Interviewer: The target is a GST C-terminal domain-containing protein from Pseudomonadota, possibly just one domain of it: MWKGRLTQIPELAQINKVNVLSRMEWLDKELIDREFIAGGYYTVADITAQCAFVMAKAAVDIHIPAELTNLSDWWARVSSRPTARA

The starting design is a 77-residue minibinder: PSFEEIIKRDEKKLEKLLEQAKGNPRLQRILRRNFRFALRLLREFFEEHPDDEEGFEEFFENLFGQMKFVADYFMNN

The two are predicted to dock like this:
Amino acid sequence: MWKGRLTQIPELAQINKVNVLSRMEWLDKELIDREFIAGGYYTVADITAQCAFVMAKAAVDIHIPAELTNLSDWWARVSSRPTARA
Amino acid sequence: PSFEEIIKRDEKKLEKLLEQAKGNPRLQRILRRNFRFALRLLREFFEEHPDDEEGFEEFFENLFGQMKFVADYFMNN
């Protein structure tokens, strides 16, 4: 049941700093007890989020706030994967 | 369908976006890099789940929705 979760990952159609922060805060909460967005495994849900964050940074200079520790830890985890670093 | 067939169909969608972004090479560069990044990450998942057509369709719909919004934003602002 992660299909609806994918549509809640930050979409640039909702580029408003308040809305983007609210979506990141939601995702930070979702990651409290999860290693990856869908649970214990890396899935297309994580890939969708990675692409969204890379695009948001490149296009509108949005960064994950350091205060969102679960989301920041998740970003470090998925960014350290060999496929992400190449 | 093969991963290559999926890529070929979605490359046509990327070409349409790049044409809309003609005259803005920075935006074209962002769009191309994002598509290649998505494919690089997705290839590993596809090897484990090659028959998940609905999942791949949903993924690319979301990806191109994100990319189209960015393209429209830059072209109108």

How does it sit?

Designer: Its second and third helices lie against a largely nonpolar surface. On helix 2, Phe37 and Leu41 together cover the target's Ile47, Gln50, Cys51, Val54 and Ala84, while Glu44 forms a salt bridge with target Arg81. Helix 3 runs from the target's Ile47 to Val60 and meets its loop around Ala13. All structures and binding effects here come from computation, not measurement.

Interviewer: What happens with Ala38 to Tyr, in the binder's helix 2?

Designer: That variant is far less likely to bind, by the model. Alanine just grazes the target's Ile47 and Cys51, and with tyrosine no reliable complex emerges. There is probably too little room for a ring.

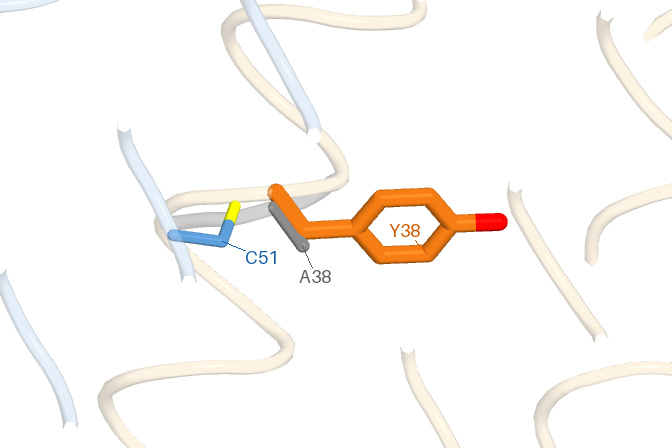
Ala38 to Tyr near target Cys51, with the old side chain gray, the new one orange and target residues blue. In every panel, a dashed line is a polar contact in that particular model; a bond that most other predictions lack is treated as absent in the text.

Interviewer: And Asn62 to Asp, in helix 3?

Designer: Predicted affinity stays about the same. Asparagine brushes target Leu6, and aspartate adds only glancing contact with Pro10 and Thr48. The position seems too peripheral for the charge to matter.

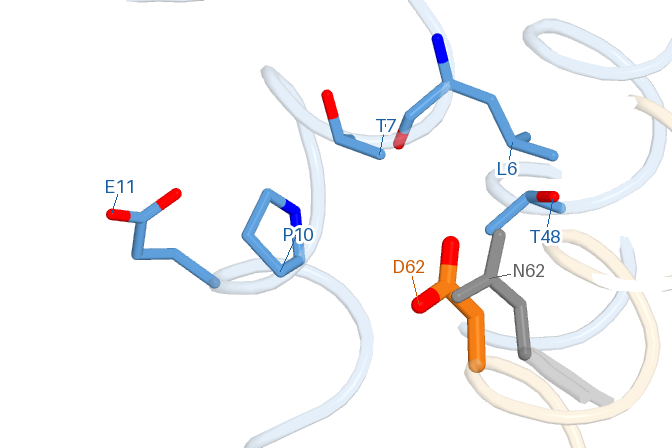
Asn62 to Asp beside the target's Leu6, Pro10 and Thr48.

Interviewer: What about Gln66 to Asp, a turn further along?

Designer: The model finds it about as likely to bind. Glutamine rests against target Ala52, which the shorter aspartate hardly reaches, so that contact appears dispensable.

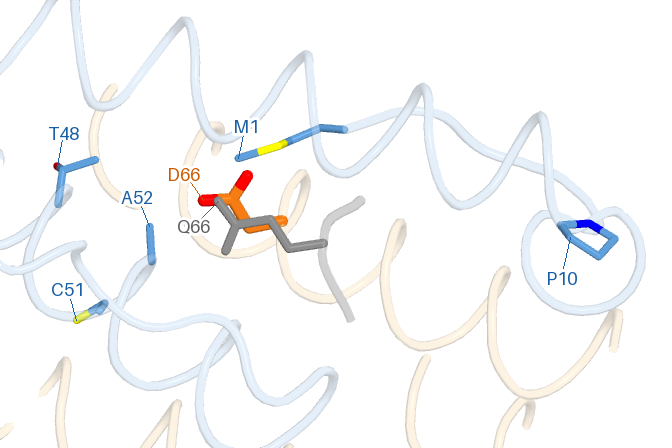
Gln66 to Asp near the target's Thr48, Cys51 and Ala52.

Interviewer: How does Phe45 to Leu fare in helix 2?

Designer: No real shift in affinity is expected. Leucine keeps the ring's contacts with the target's Thr43 and Val44 and adds Tyr42 and Ile47. An aromatic ring is apparently optional here.

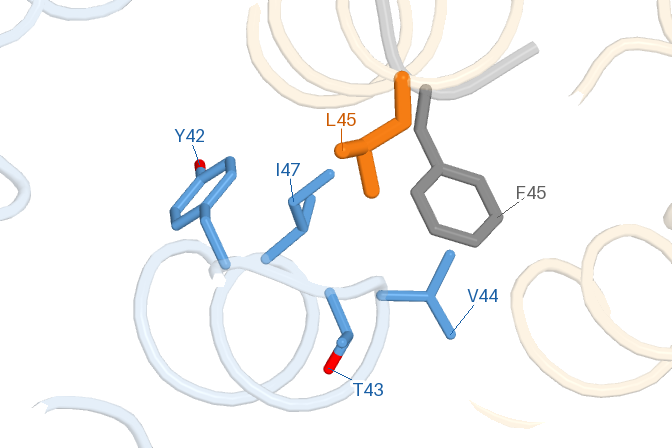
Phe45 to Leu with the target's Tyr42, Thr43, Val44 and Ile47.

Interviewer: Suppose Phe69 to Ile comes with Tyr73 to Ala, late in helix 3?

Designer: Together they leave predicted affinity roughly level. Position 69 trades the target's Leu12, Ala13 and Ile15 for Glu11, and position 73 lets go of target Val60. Neither ring seems essential.

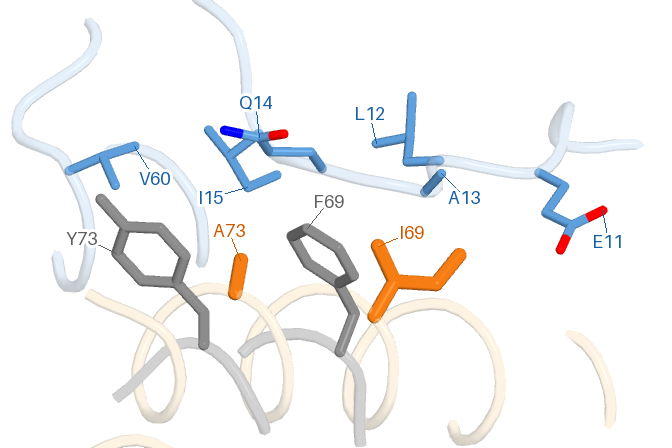
Phe69 to Ile and Tyr73 to Ala, with target residues Glu11 through Ile15 and Val60.

Interviewer: What does Asn62 to Gln do?

Designer: It is expected to leave affinity much as it is. The longer amide settles against target Thr48, where asparagine only skims Leu6, but the added contact brings no clear benefit.

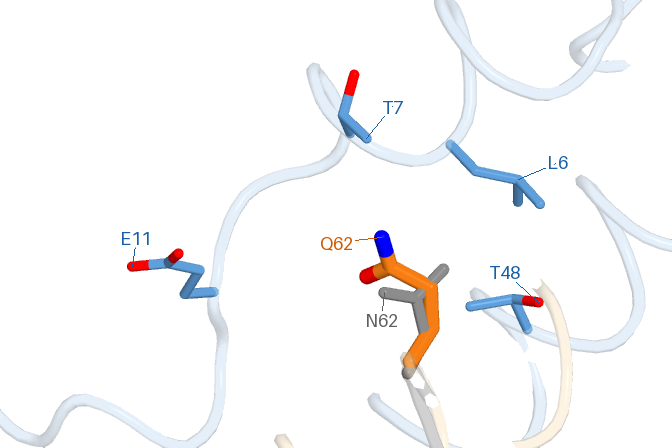
Asn62 to Gln near the target's Leu6 and Thr48.

Interviewer: And Arg26 to Ala, early in helix 2?

Designer: By the model, binding is about equally likely. Arginine's hydrogen bond to the backbone of target Ala58 disappears, and alanine makes no lasting contact. A bond at the rim may be worth little because water competes for it.

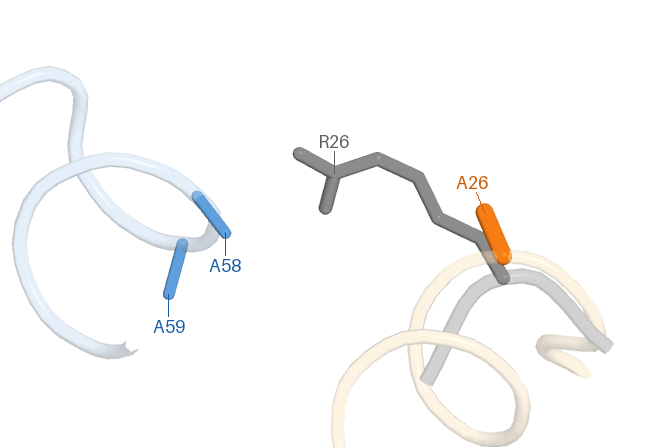
Arg26 to Ala beside the target's Ala58 and Ala59.

Interviewer: What about Arg40 to Tyr, further along that helix?

Designer: This change is expected to reduce affinity sharply. Arginine hydrogen-bonds to the backbone of target Thr83 and lies against Thr83 and Ala86. With tyrosine, the model cannot place the binder with confidence. A stiff ring presumably cannot replace that flexible, charged hydrogen-bond donor.

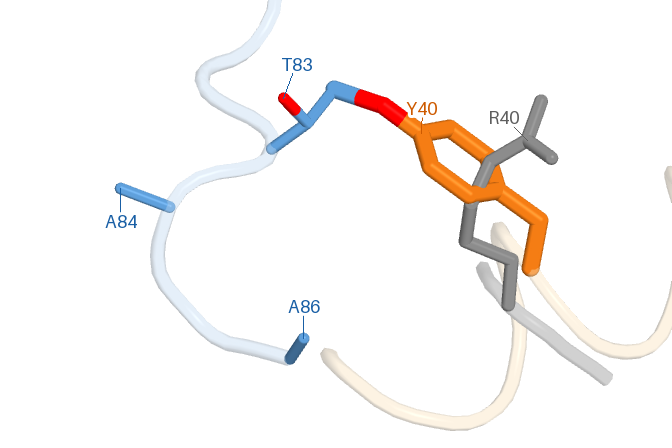
Arg40 to Tyr with the target's Thr83, Ala84 and Ala86.

Interviewer: How about Arg26 to Pro together with Ile30 to Phe?

Designer: The pair is less likely to bind, by the model. Proline loses the bond to target Ala58, while phenylalanine keeps isoleucine's contact with Ala58 and adds target Met55. Alanine at 26 loses that bond harmlessly, so proline may strain the helix or the ring may crowd the interface. This variant cannot separate the two.

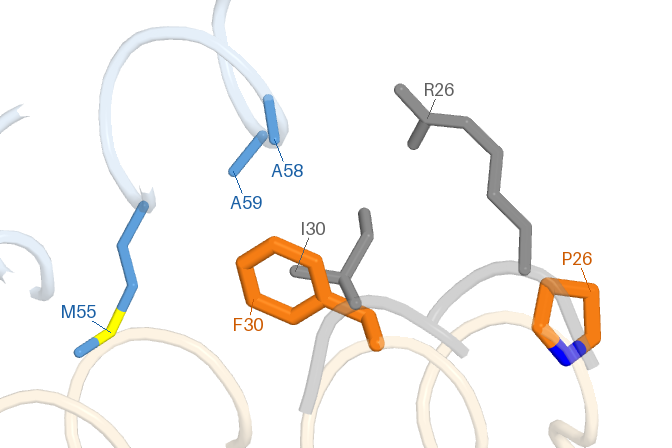
Ile30 to Phe and Arg26 to Pro near the target's Met55, Ala58 and Ala59.

Interviewer: And Glu44 to Ser with Phe59 to Glu, one on each contacting helix?

Designer: Expected affinity hardly moves. Serine gives up the salt bridge to target Arg81 and touches Thr83. Glutamate swaps the ring's packing against the target's Ile47 and Thr48 for contact with Val44 and a hydrogen bond to Thr48. Gains may offset losses.

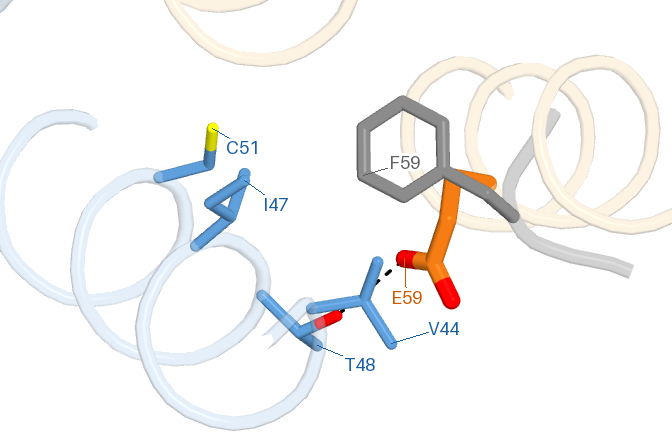
Phe59 to Glu among the target's Val44, Ile47, Thr48 and Cys51.

Interviewer: What comes of Arg40 to Gly plus Leu63 to Ile?

Designer: A large drop in predicted affinity, with no dependable binding arrangement. Glycine removes the side chain that holds target Thr83, and isoleucine reshapes the one meeting target Cys51. Losing arginine is a plausible cause, given the tyrosine result, but either change could contribute.

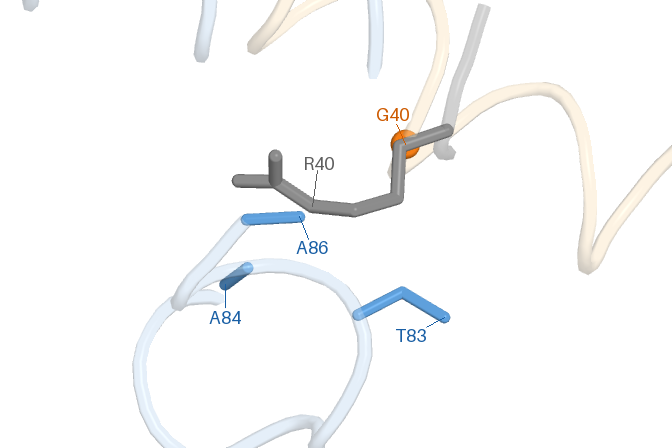
Arg40 to Gly beside the target's Thr83, Ala84 and Ala86.

Interviewer: What about Asn34 to Thr, in the middle of helix 2?

Designer: It is expected to enhance affinity, and this variant replaces the starting design as the best design so far. Threonine stays against target Met55 but drops asparagine's hydrogen bond to the backbone of Cys51. Its methyl group may suit this greasy patch better than an amide does.

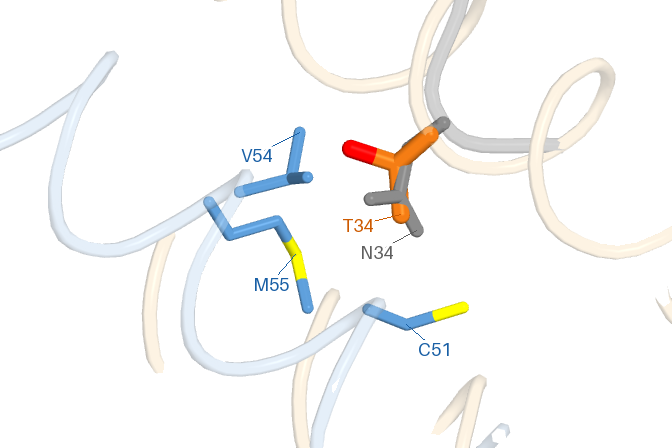
Asn34 to Thr with the target's Cys51, Val54 and Met55.

Interviewer: With Thr34 in place, what does Phe56 to Ile do in helix 3?

Designer: The variant is more likely to bind, by the model, so Ile56 is kept too. Neither side chain has a steady contact with the target, so contacts don't explain the gain. Packing within the binder might.

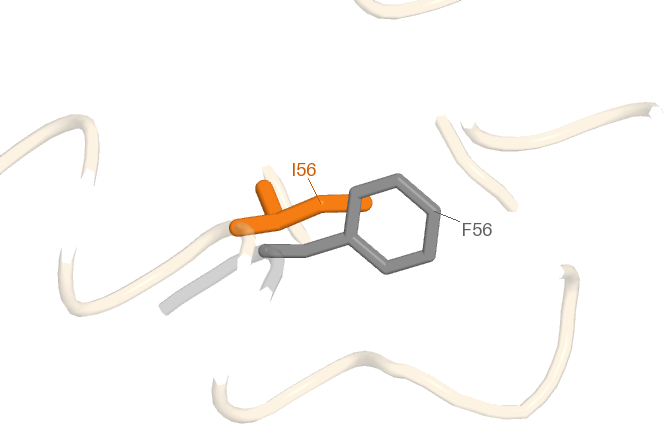
Phe56 to Ile, with no target residue near enough to draw.

Interviewer: On that background, what about Ala38 to Gly with Phe45 to His?

Designer: Predicted affinity rises, and both changes join the best design so far. Glycine lightly touches the target's Ile47 as well as Cys51, and histidine keeps target Val44 but loses Thr43. Binder Thr34 now reaches Cys51 too. Less bulk at 38 may let the helix settle closer, which fits tyrosine's effect there, though neither change can be credited alone.

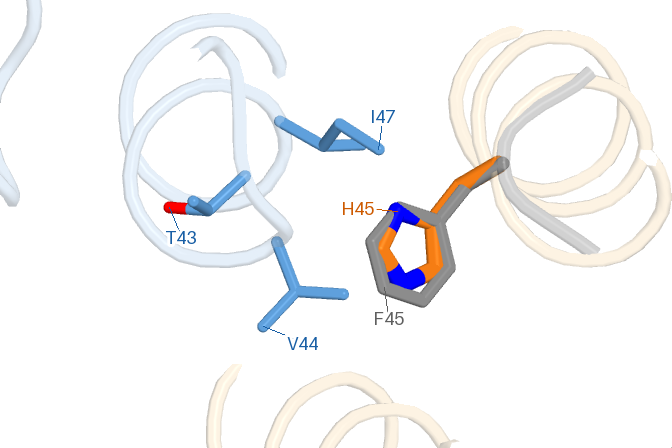
Phe45 to His near the target's Thr43, Val44 and Ile47.

Interviewer: How does Asn62 to Asp behave in this setting?

Designer: It is neither more nor less likely to bind, by the model, and Asn62 stays. Both side chains skim target Thr48, and aspartate also brushes Leu6, again suggesting a peripheral position.

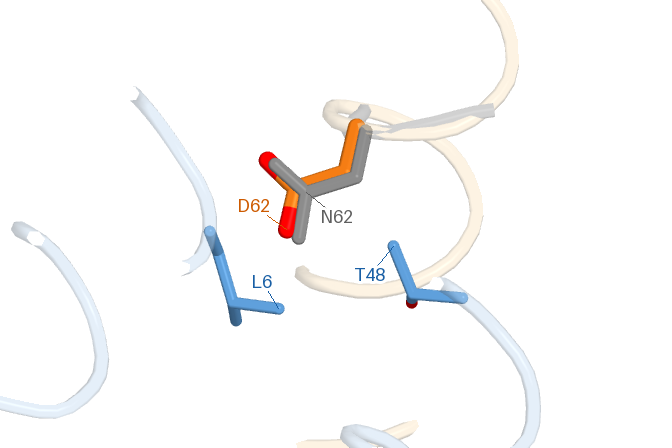
Asn62 to Asp with the target's Leu6 and Thr48.

Interviewer: And Gln66 to Phe?

Designer: Affinity is expected to hold about steady, so Gln66 remains. Glutamine here hydrogen-bonds to the backbone of target Thr48 and touches Ala52. The ring loses that bond and lies across Ala52 and Met55. With aspartate also tolerated earlier, the position looks permissive.

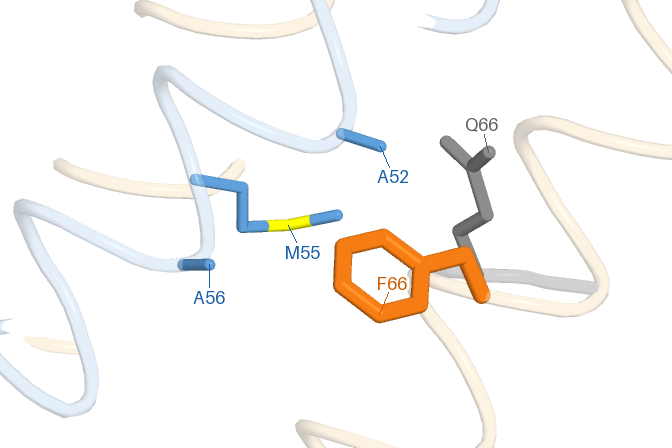
Gln66 to Phe near the target's Ala52, Met55 and Ala56, with the old binder laid onto the new pose.

Interviewer: What about Leu41 to Glu, in helix 2?

Designer: The model makes that variant much less likely to bind, and Leu41 is retained. Leucine nestles among the target's Ile47, Gln50, Thr83 and Ala84. Glutamate gains a salt bridge to Arg81 and a hydrogen bond to Thr83, but loses Gln50 and Ala84, while binder Phe37 loses target Val54. The new bonds probably cannot repay the lost packing and the cost of a charge in a nonpolar site.

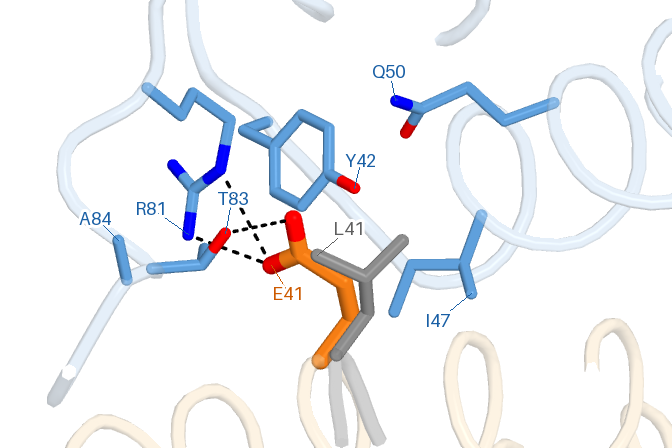
Leu41 to Glu among the target's Tyr42, Ile47, Gln50, Arg81, Thr83 and Ala84.

Interviewer: Which design comes out best overall?

Designer: The one combining Asn34 to Thr, Ala38 to Gly, Phe45 to His and Phe56 to Ile. By the model, it is far more likely to bind than the start, and its interface is predicted with confidence.

Its sequence is: PSFEEIIKRDEKKLEKLLEQAKGNPRLQRILRRTFRFGLRLLREHFEEHPDDEEGIEEFFENLFGQMKFVADYFMNN

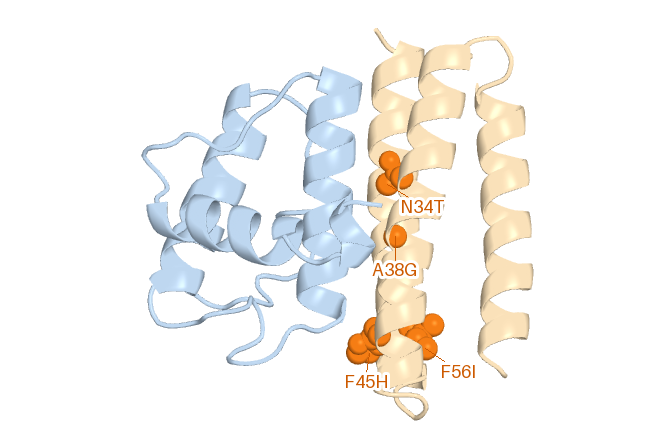
The final complex, with the target pale blue, the binder pale orange and side chains that differ from the start as orange spheres.

Interviewer: So what does this target want from a binder?

Designer: The predictions favor nonpolar coverage of the target helix bearing Ile47, Cys51 and Met55. Binder Leu41 is central, alongside Phe37, whose role is inferred from contacts alone. They also favor arginine at binder position 40, reaching the backbone of target Thr83, a compact threonine at 34 against Met55, and a very small residue at 38. Histidine at 45, paired with Gly38, and isoleucine at 56 are favored for less certain reasons.

Binder positions 62 and 66 look flexible, and 69 and 73 tolerate smaller side chains together. The predictions argue against bulk at 38, glutamate at 41, losing Arg40, and pairing Pro26 with Phe30. An extra hydrogen bond or salt bridge appears to matter less than a close, chemically matched fit in the center.